# Editing an antibody Fv against ATP synthase subunit delta

Target, ATP synthase subunit delta from Pseudobacteroides: MPLIDKRYAEALVEIADNANAIDEFQHELVEIIGIYKDQQDFRLFLNNPEVKIDTKKETLKSIFSKDLRPEILNFLLLLLDKDRIKHLPGINDEFIKLADIKRNTLNMTIISAAELDELQITKIKEKYGKLYSATSVKASVEIDQSLIGGVKVKIGDKVIDGSVKGRLESIKELLG

Starting Fv, numbered sequentially along each chain: VH: EVQLQQSGPELVKPGASVKMSCKASGYIHPRGYMHWVKQKPGQGLEWIGYIRPYDGEIKYNEKFKGKATLTSDKSSSTAYMELSSLTSEDSAVYYCAREFLSVYWGQGTLVTVSA VL: DIVMTQSPATLSVTPGDRVSLSCRASQSVLLQLHWYRQKSHESPRLLIKYAILRESGIPSRFSGSGSGSDFTLSINSVEPEDVGVYYCQNLLIVPYTFGSGTKLEIK

Predicted structure:
């Protein structure tokens, strides 16, 4: 059922995101799904209740341990333990959806002269999320009293400087 | 699907060195292996070694240590093999092959060592 | 070094025949064995990976079996396009040795 598929995919996407390897995980899953779908005898073997679980696990390890990330191989072994290997295609479909959401996440650093409350942080996140057409926003907050006032926002290589210090530096540069 | 394009044929003198290339295109899994294989005319296949571009791990067939040097350039998706101190025994076709769950072969580079 | 012994060295067949090619490893390679076909003046082509898995795009008349040290490539109805030299390769134990090959011919 799709709910089960989604839960396994969510767990795997979080592991992939934490390893900064979403694209690699996705590619490995696609390759495994190709083998699973194309190799009828292998698929029947993995789903055969008369085959001992340890035999199935040894077979997966013998084939995949050289090439796959340990996290992906361990995930397949977990699916065997839970008798859920047949859910692989559905899990892959959900992984792709969730991976796409993660890729469309705006990451920003908010640098402020003073502490910001949650409402202020939320408004900044909404502003830049809308501006960049992101599906979600992650923000970290840093305090830098040398800004004197206002905020500076970093997004990748770009800096959007709304600080008092930034305005003073701009005036100084014009007088040069 | 991966495609491998190898550099063109080489005619070289004994004692010289040659460096050949293998450029991968299409999707290139970062954890894959790039293998090199020798085939003398009318003979079988002989494994030379691999380089793994992900972490730079290299393994050689002991027979080819000192003869072959494997390197790679991740930014151009190109692997290289240099053969040194060439003799007539080094005249062969040299294949690159990329391995990740499947294996894709280049078209081969002919090396001819002739006085 | 691991030795990969292929037999027969040459196999002459009629189209439609069922054939079996043997590969024996001098020590266990588990399932880490690939089968290739090389046609004249071409690069090798992967047929069977990990002893038992057919590569994408390979006709279903090809199948692989075995594990450990004894392996078989089967063609259940040989076609003229199957002419070439068939190699097995160890992928468990460095050096990743190839077998000497089996040449498949049509009578």
């Amino acid at each position: 059922m799709p709910l089960i598929d989604k839960r396994y995919a969510e767990a795997l996407v979080e592991i992939a995101d934490n390893a900064n390897a979403i694209d690699e995980f996705q590619h490995e899953l696609v390759e495994i799904i190709g083998i699973y779908k194309d190799q009828q005898d292998f698929r029947l073997f993995l789903n055969n209740p008369e085959v001992k679980i340890d035999t199935k696990k040894e077979t997966l390890k013998s084939i995949f341990s050289k090439d796959l990330r340990p996290e992906i191989l361990n995930f397949l072994l977990l699916l065997l333990d839970k008798d859920r290997i047949k859910h692989l295609p559905g899990i892959n479909d959900e992984f792709i959806k969730l991976a796409d959401i993660k890729r469309n996440t705006l990451n920003m650093t908010i640098i402020s002269a003073a502490e910001l409350d949650e409402l202020q942080i939320t408004k900044i996140k909404e502003k830049y999320g809308k501006l960049y057409s992101a599906t979600s926003v992650k923000a970290s907050v840093e305090i830098d009293q040398s800004l004197i006032g206002g905020v500076k926002v970093k997004i990748g290589d770009k800096v959007i400087d709304g600080s008092v210090k930034g305005r003073l530096e701009s005036i100084k540069e014009l007088l040069g | 699907e991966v495609q491998l394009q190898q550099s063109g044929p080489e005619l070289v003198k004994p004692g010289a060195s040659v460096k050949m290339s293998c450029k991968a295109s299409g999707y290139i899994h970062p954890r894959g292996y790039m293998h090199w294989v020798k085939q003398k005319p009318g003979q079988g296949l002989e494994w030379i070694g691999y380089i793994r571009p992900y972490d730079g791990e290299i393994k050689y067939n002991e027979k080819f240590k000192g003869k072959a040097t494997l390197t790679s350039d991740k930014s151009s998706s190109t692997a290289y093999m240099e053969l040194s101190s060439l003799t007539s025994e080094d005249s062969a076709v040299y294949y690159c092959a990329r391995e990740f769950l499947s294996v894709y072969w280049g078209q081969g580079t002919l090396v001819t060592v002739s006085a | 070094d691991i030795v990969m012994t292929q037999s027969p060295a040459t196999l002459s067949v009629t189209p439609g025949d069922r054939v079996s090619l043997s590969c024996r490893a001098s020590q266990s390679v588990l399932l880490q064995l690939h089968w290739y076909r090389q046609k004249s003046h071409e690069s090798p082509r992967l047929l069977i990976k990990y002893a038992i898995l057919r590569e994408s795009g390979i006709p279903s008349r090809f199948s692989g079996s075995g594990s450990g040290s004894d392996f078989t490539l089967s063609i259940n109805s040989v076609e003229p396009e199957d002419v070439g030299v068939y190699y097995c390769q160890n992928l468990l134990i460095v050096p990743y040795t190839f077998g000497s090959g089996t040449k498949l011919e049509i009578k």

None of these antibodies was made or assayed; all structures and binding effects are computed predictions.

## Trial 1: heavy-chain F100V and light-chain L91Y

The interface after F100V/L91Y was predicted to be less stable than in the starting design, which remained the parent. In CDR-H3, F100 had packed against target H27, E28 and D67, whereas the shorter valine reached only D67. In CDR-L3, Y91 engaged target K66 more closely than leucine had, through packing and a backbone hydrogen bond. That lysine also gained a hydrogen bond from light-chain Y96 but lost its salt bridge to heavy-chain E99. The missing aromatic ring is a plausible cause, although neither edit was isolated.

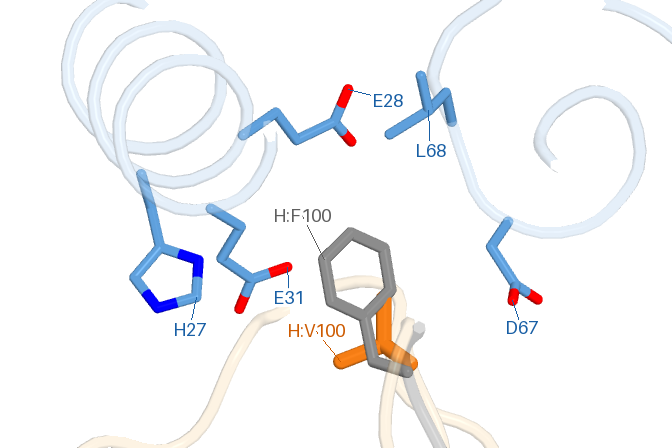
Heavy-chain F100V beside target H27, E28, E31 and D67, with the old side chain gray, the new one orange and target residues blue. Throughout, dashed lines are the polar contacts of just the one model drawn; a bond that most other predictions lack is treated as absent in the text.

## Trial 2: heavy-chain P30T/F100W

The computed binding call for P30T/F100W was a gain, and this variant became the parent. In CDR-H1, proline had only rested against target E24, while threonine, with its hydroxyl, formed a hydrogen bond. W100 preserved the phenylalanine's contacts and extended to target E31, which heavy-chain L101 no longer touched. It also hydrogen-bonded to the backbone of target D67, as an indole NH can and a phenyl ring cannot. Either edit may have helped.

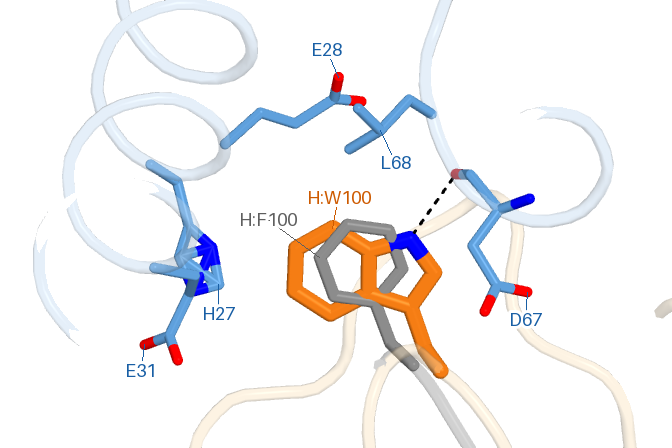
Heavy-chain F100W with target H27, E28, E31, D67 and L68.

## Trial 3: light-chain L30F/Y50E

Placed in the parent, L30F/Y50E shifted predicted binding sharply for the worse, and the pair was dropped. Position 30 in CDR-L1 only grazed target S62 with either side chain. In CDR-L2, E50 still packed against target I63 but lost the tyrosine's hydrogen bond to target D67. Replacing a donor with a negative charge near an aspartate probably explains much of the loss.

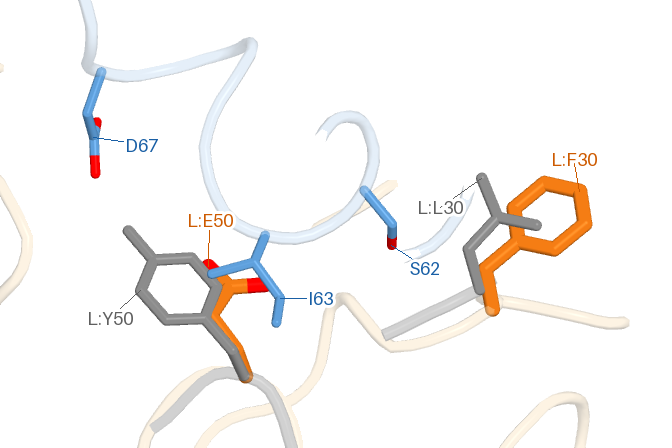
Light-chain L30F/Y50E near target S62, I63 and D67.

## Trial 4: light-chain L53I/L91I

With L53I/L91I, modelled binding weakened, so the parent stayed. In CDR-L2, L53 had lain against target I35, Q39, F42 and I63, a largely hydrophobic patch. Isoleucine, which branches closer to the backbone, no longer reached F42. Position 91 kept its backbone hydrogen bond to target K66, suggesting that the poorer fit at 53 mattered more.

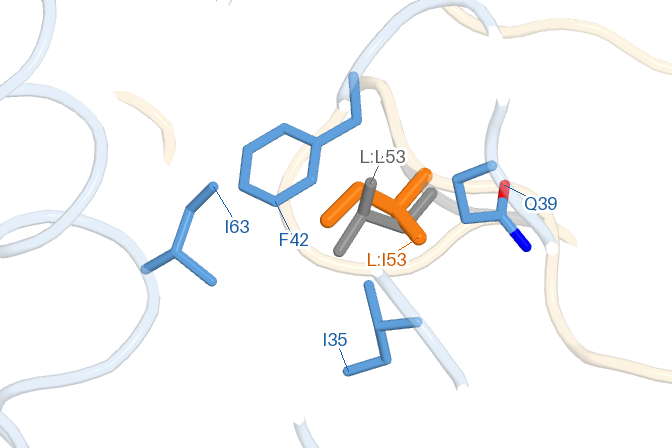
Light-chain L53I with target I35, Q39, F42 and I63.

## Trial 5: heavy-chain Y33N/S102G

The Y33N/S102G variant was predicted to bind more tightly and became the parent, carrying T30 and W100 with it. Y33 in CDR-H1 had packed against target K66, but asparagine made no lasting contact. Neither serine nor glycine at 102 in CDR-H3 engaged the target consistently. The contacts do not explain the gain; smaller residues may have let the loops settle differently.

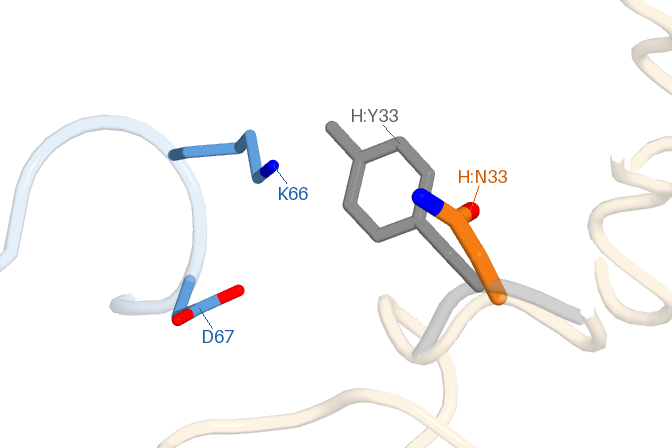
Heavy-chain Y33N near target K66 and D67.

## Trial 6: heavy-chain H29S/W100F

The modelled interaction of H29S/W100F lost strength against the parent, and the edits were discarded. H29 in CDR-H1 had both packed against and hydrogen-bonded to target E24 and E28, which the short serine merely brushed. F100 gave up target E31 and the hydrogen bond to the D67 backbone. Heavy-chain L101 picked up target E31 and L68, apparently without making up the difference.

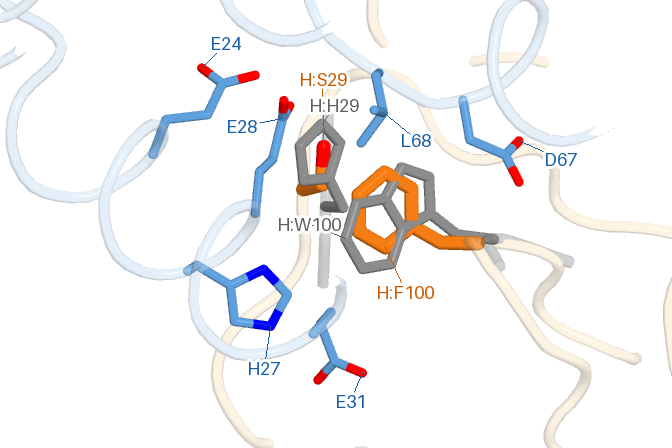
Heavy-chain H29S/W100F with target E24, H27, E28, E31 and D67.

## Trial 7: heavy-chain H29V/W100F

After H29V/W100F, the computed interface was plausibly less stable, and the parent was retained. Valine packed against target H27, but its hydrocarbon side chain could not hydrogen-bond to the glutamates. F100 touched only target E28 and D67, lacking the tryptophan's reach and its donor. With contacts lost at both positions, this trial could not apportion the cost.

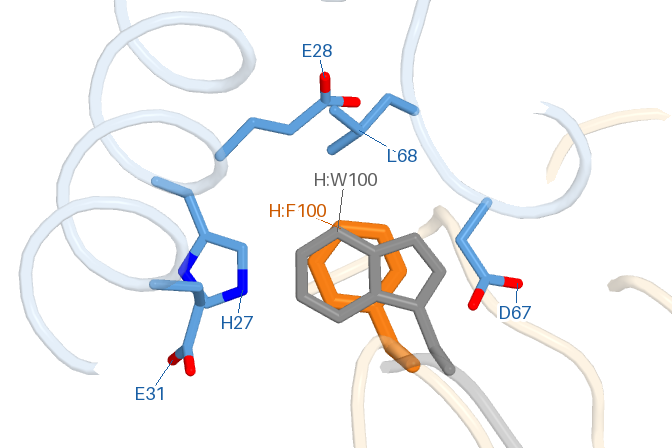
Heavy-chain W100F among target H27, E28, E31, D67 and L68.

## Trial 8: light-chain L53N/R54Q

The predicted binding call for L53N/R54Q was a large loss, and the pair was rejected. No reliable pose emerged, so the new contacts are unknown. In the parent, L53 covered the hydrophobic patch and R54 hydrogen-bonded to target Q39 through its backbone. Glutamine could in principle keep that bond, which makes the small, polar asparagine the likelier problem.

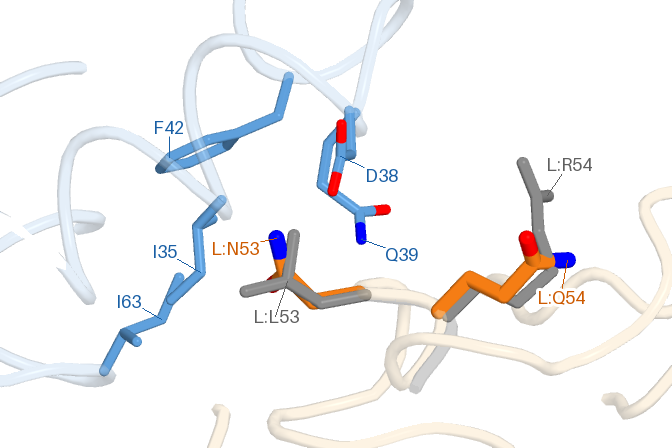
Light-chain L53N/R54Q laid onto the parent's pose, near target I35, Q39, F42 and I63.

## Trial 9: heavy-chain Y27F/E99K

Y27F/E99K left predicted binding about where it was and was not adopted. F27 in CDR-H1 packed against target H27 as tyrosine had, so the hydroxyl appeared dispensable. In CDR-H3, the charge reversal exchanged a salt bridge with target K66 for one with target D67. Because these neighbors carry opposite charges, either sign at position 99 could find a partner.

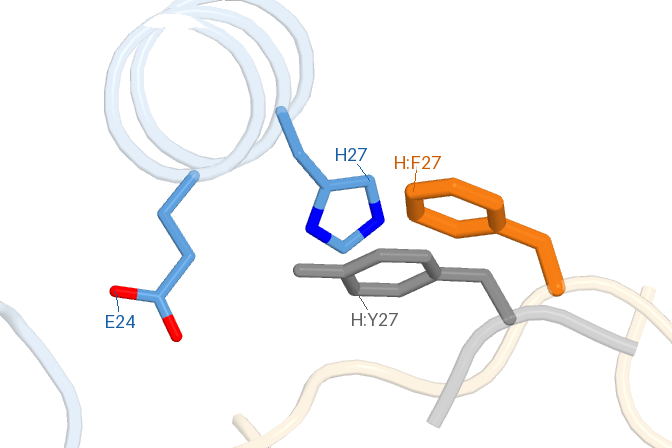
Heavy-chain Y27F beside target E24 and H27.

## Trial 10: heavy-chain L101A and light-chain Y50R

With L101A/Y50R, computed binding weakened greatly, and the parent stood. The variant could not be placed with confidence. L101 in CDR-H3 had packed against target F64 and D67, while Y50 had packed against target I63 and hydrogen-bonded to D67. Alanine removes most of the leucine's nonpolar surface, and arginine, despite complementing an aspartate's charge, may substitute poorly for an aromatic ring. Either change could have been responsible.

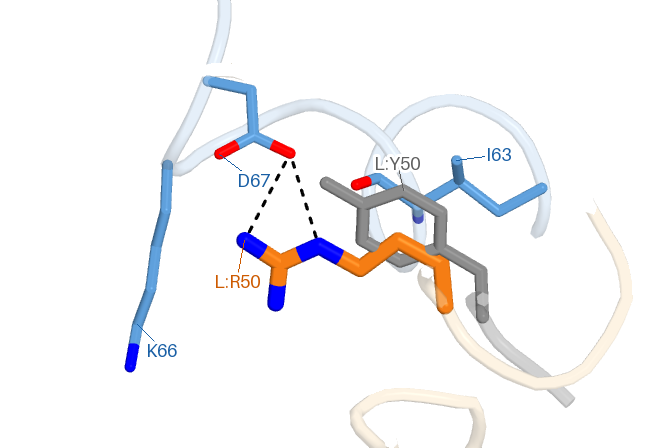
Light-chain Y50R near target I63, K66 and D67.

## Trial 11: heavy-chain H29N and light-chain L31T

The H29N/L31T variant was expected to bind more loosely than the parent and was set aside. N29 made only glancing contact with target E24, H27 and E28, and heavy-chain T30 lost its hydrogen bond to E24. In CDR-L1, L31 had packed against target T59, S62 and I63, whereas threonine offered only a hydrogen bond to S62. Losses on both chains probably contributed.

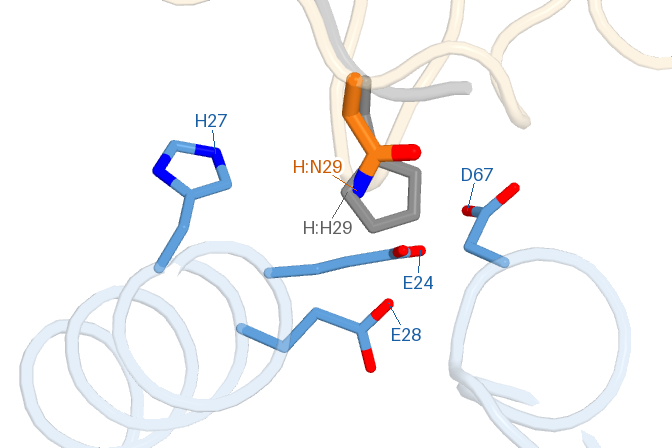
Heavy-chain H29N with target E24, H27, E28 and D67.

## Trial 12: heavy-chain R31H and light-chain R54H

The predicted interaction of R31H/R54H lost strength, leaving the parent in place. In this parent, R31 in CDR-H1 only skimmed the target from K66 to P70, while histidine gained a hydrogen bond to target E24. H54 preserved the backbone hydrogen bond to target Q39. These contacts do not account for the loss, though removing positive charge near an acidic surface might.

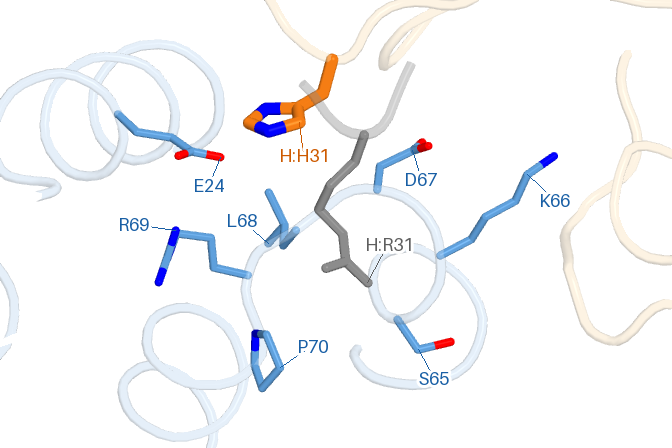
Heavy-chain R31H with target E24 and the stretch from S65 to P70.

## Trial 13: heavy-chain H29V and light-chain L30S

The modelled interface after H29V/L30S was about as stable as before, and the parent was kept. V29 again traded the histidine's bonds to target E24 and E28 for packing against H27. S30 hydrogen-bonded to target S62, which leucine had scarcely reached. Either that bond compensated, or H29V cost little and W100F was the main liability in trial 7.

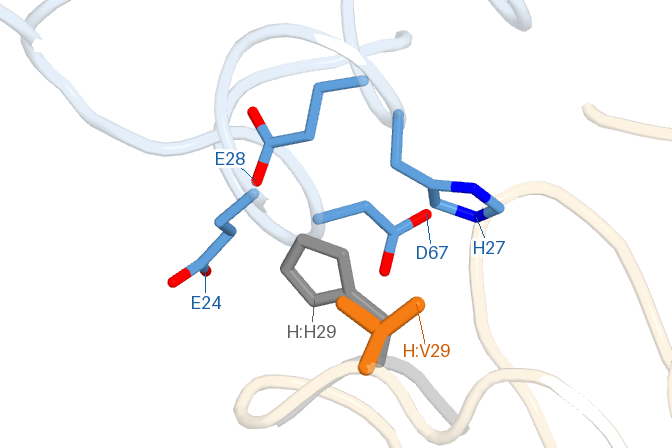
Heavy-chain H29V beside target E24, H27, E28 and D67.

## Trial 14: light-chain Y50D/L53R

The computed binding call for Y50D/L53R was a severe loss, and neither edit was carried forward. There was no trustworthy pose to inspect. Judging from the parent, aspartate would replace the tyrosine's hydrogen bond with a like charge near target D67. Arginine would bring a charged group to the patch formed by target I35, F42 and I63. Both changes seem chemically ill suited.

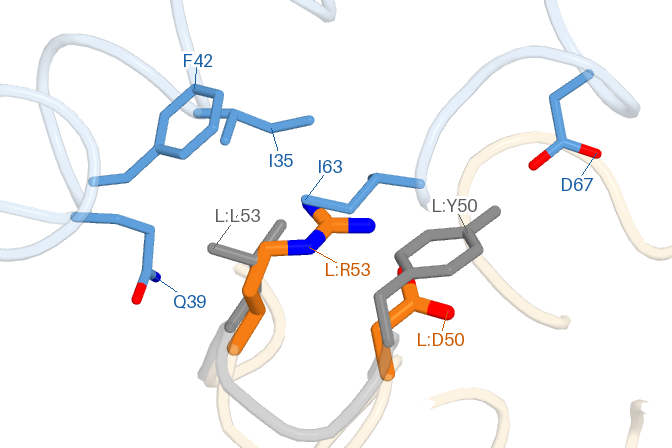
Light-chain Y50D/L53R with target I35, Q39, F42, I63 and D67.

## Trial 15: heavy-chain R31P and light-chain L53Y

Introducing R31P/L53Y shifted predicted binding very unfavorably, so the parent remained. The pose was again too uncertain to assign contacts. Tyrosine may have been too bulky for the site that L53 occupied beside target F42 and I63. R31 had made little direct contact, but proline removes its charge and could distort CDR-H1.

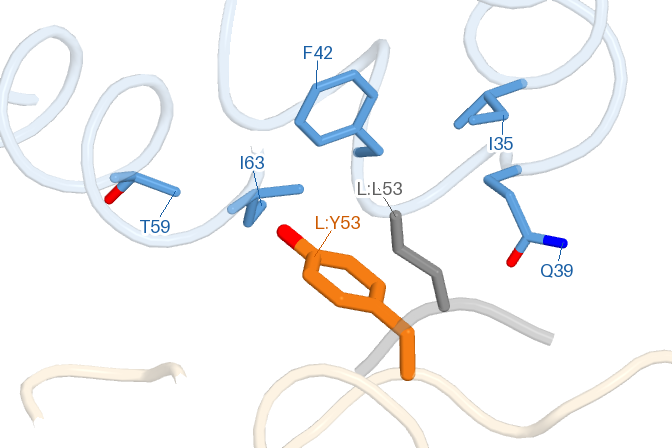
Light-chain L53Y among target I35, Q39, F42, T59 and I63.

## Trial 16: heavy-chain T30A/W100F

With T30A/W100F, predicted binding weakened, and the edits were dropped. Alanine lacked the threonine's hydrogen bond and hardly touched target E24. F100 again lost target E31 and the bond to the D67 backbone, while heavy-chain L101 gained target E31 and L68. Every variant containing W100F had fared worse, which supports tryptophan, although that edit was never made alone.

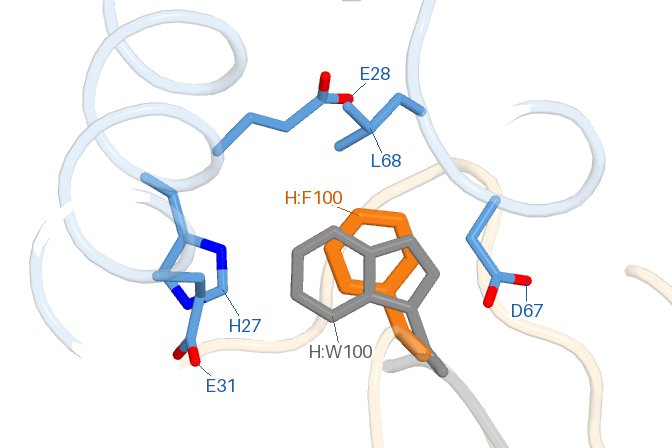
Heavy-chain W100F with target H27, E28, E31, D67 and L68.

## Trial 17: heavy-chain T30H and light-chain L91H

The T30H/L91H variant was predicted to bind much like the parent and did not replace it. H30 packed against target E24 instead of hydrogen-bonding to it, and H91 retained the backbone hydrogen bond to target K66. As in trial 1, K66 exchanged its salt bridge with heavy-chain E99 for a hydrogen bond with light-chain Y96. Neither the threonine's bond nor that salt bridge therefore seemed indispensable.

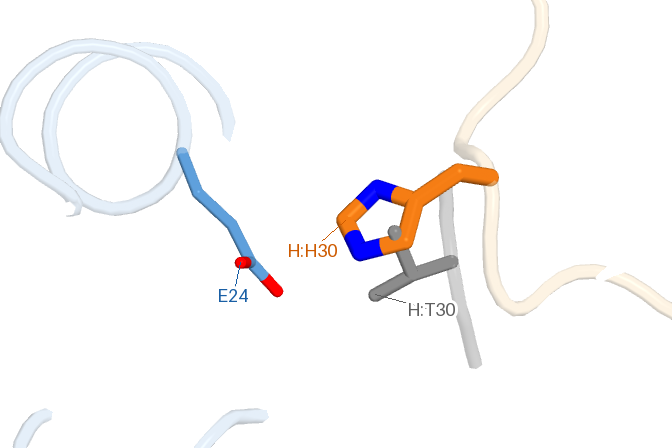
Heavy-chain T30H next to target E24.

## The final design and what the target wants

The best design came from trial 5 and carried heavy-chain P30T/Y33N/F100W/S102G with an unchanged light chain. Its predicted binding was far better than that of the start, with moderate confidence in the modelled interface.

Final sequence: VH: EVQLQQSGPELVKPGASVKMSCKASGYIHTRGNMHWVKQKPGQGLEWIGYIRPYDGEIKYNEKFKGKATLTSDKSSSTAYMELSSLTSEDSAVYYCAREWLGVYWGQGTLVTVSA VL: DIVMTQSPATLSVTPGDRVSLSCRASQSVLLQLHWYRQKSHESPRLLIKYAILRESGIPSRFSGSGSGSDFTLSINSVEPEDVGVYYCQNLLIVPYTFGSGTKLEIK

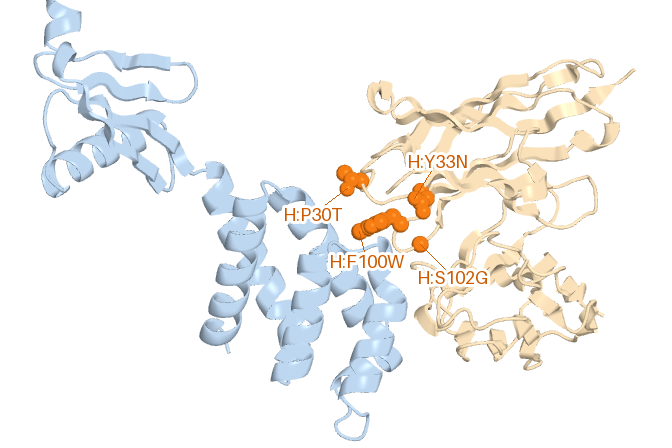
The final complex, with the target pale blue, the binder pale orange and side chains differing from the start as orange spheres.

The predictions favored a large aromatic donor, tryptophan, at heavy-chain 100, spanning target H27, E28, E31 and D67, with L101 beside it against target F64. On the light chain they favored Y50, which combined packing against target I63 with a hydrogen bond to D67, and L53 on the patch around target I35, F42 and I63. Light-chain L31 extended the packing to target T59 and S62.

Heavy-chain H29 and T30 suited target E24 and E28 as hydrogen-bond donors, though some replacements were tolerated. Small residues at heavy-chain 33 and 102 were favored as a pair, and heavy-chain 99 appeared to accept either charge.

Since all edits came in pairs, assignments to single positions remain inferences. The predictions argued against shrinking heavy-chain 100 or 101 and against replacing heavy-chain R31. Above all, they disfavored a charged residue at light-chain 50 and a polar, charged or bulky one at light-chain 53.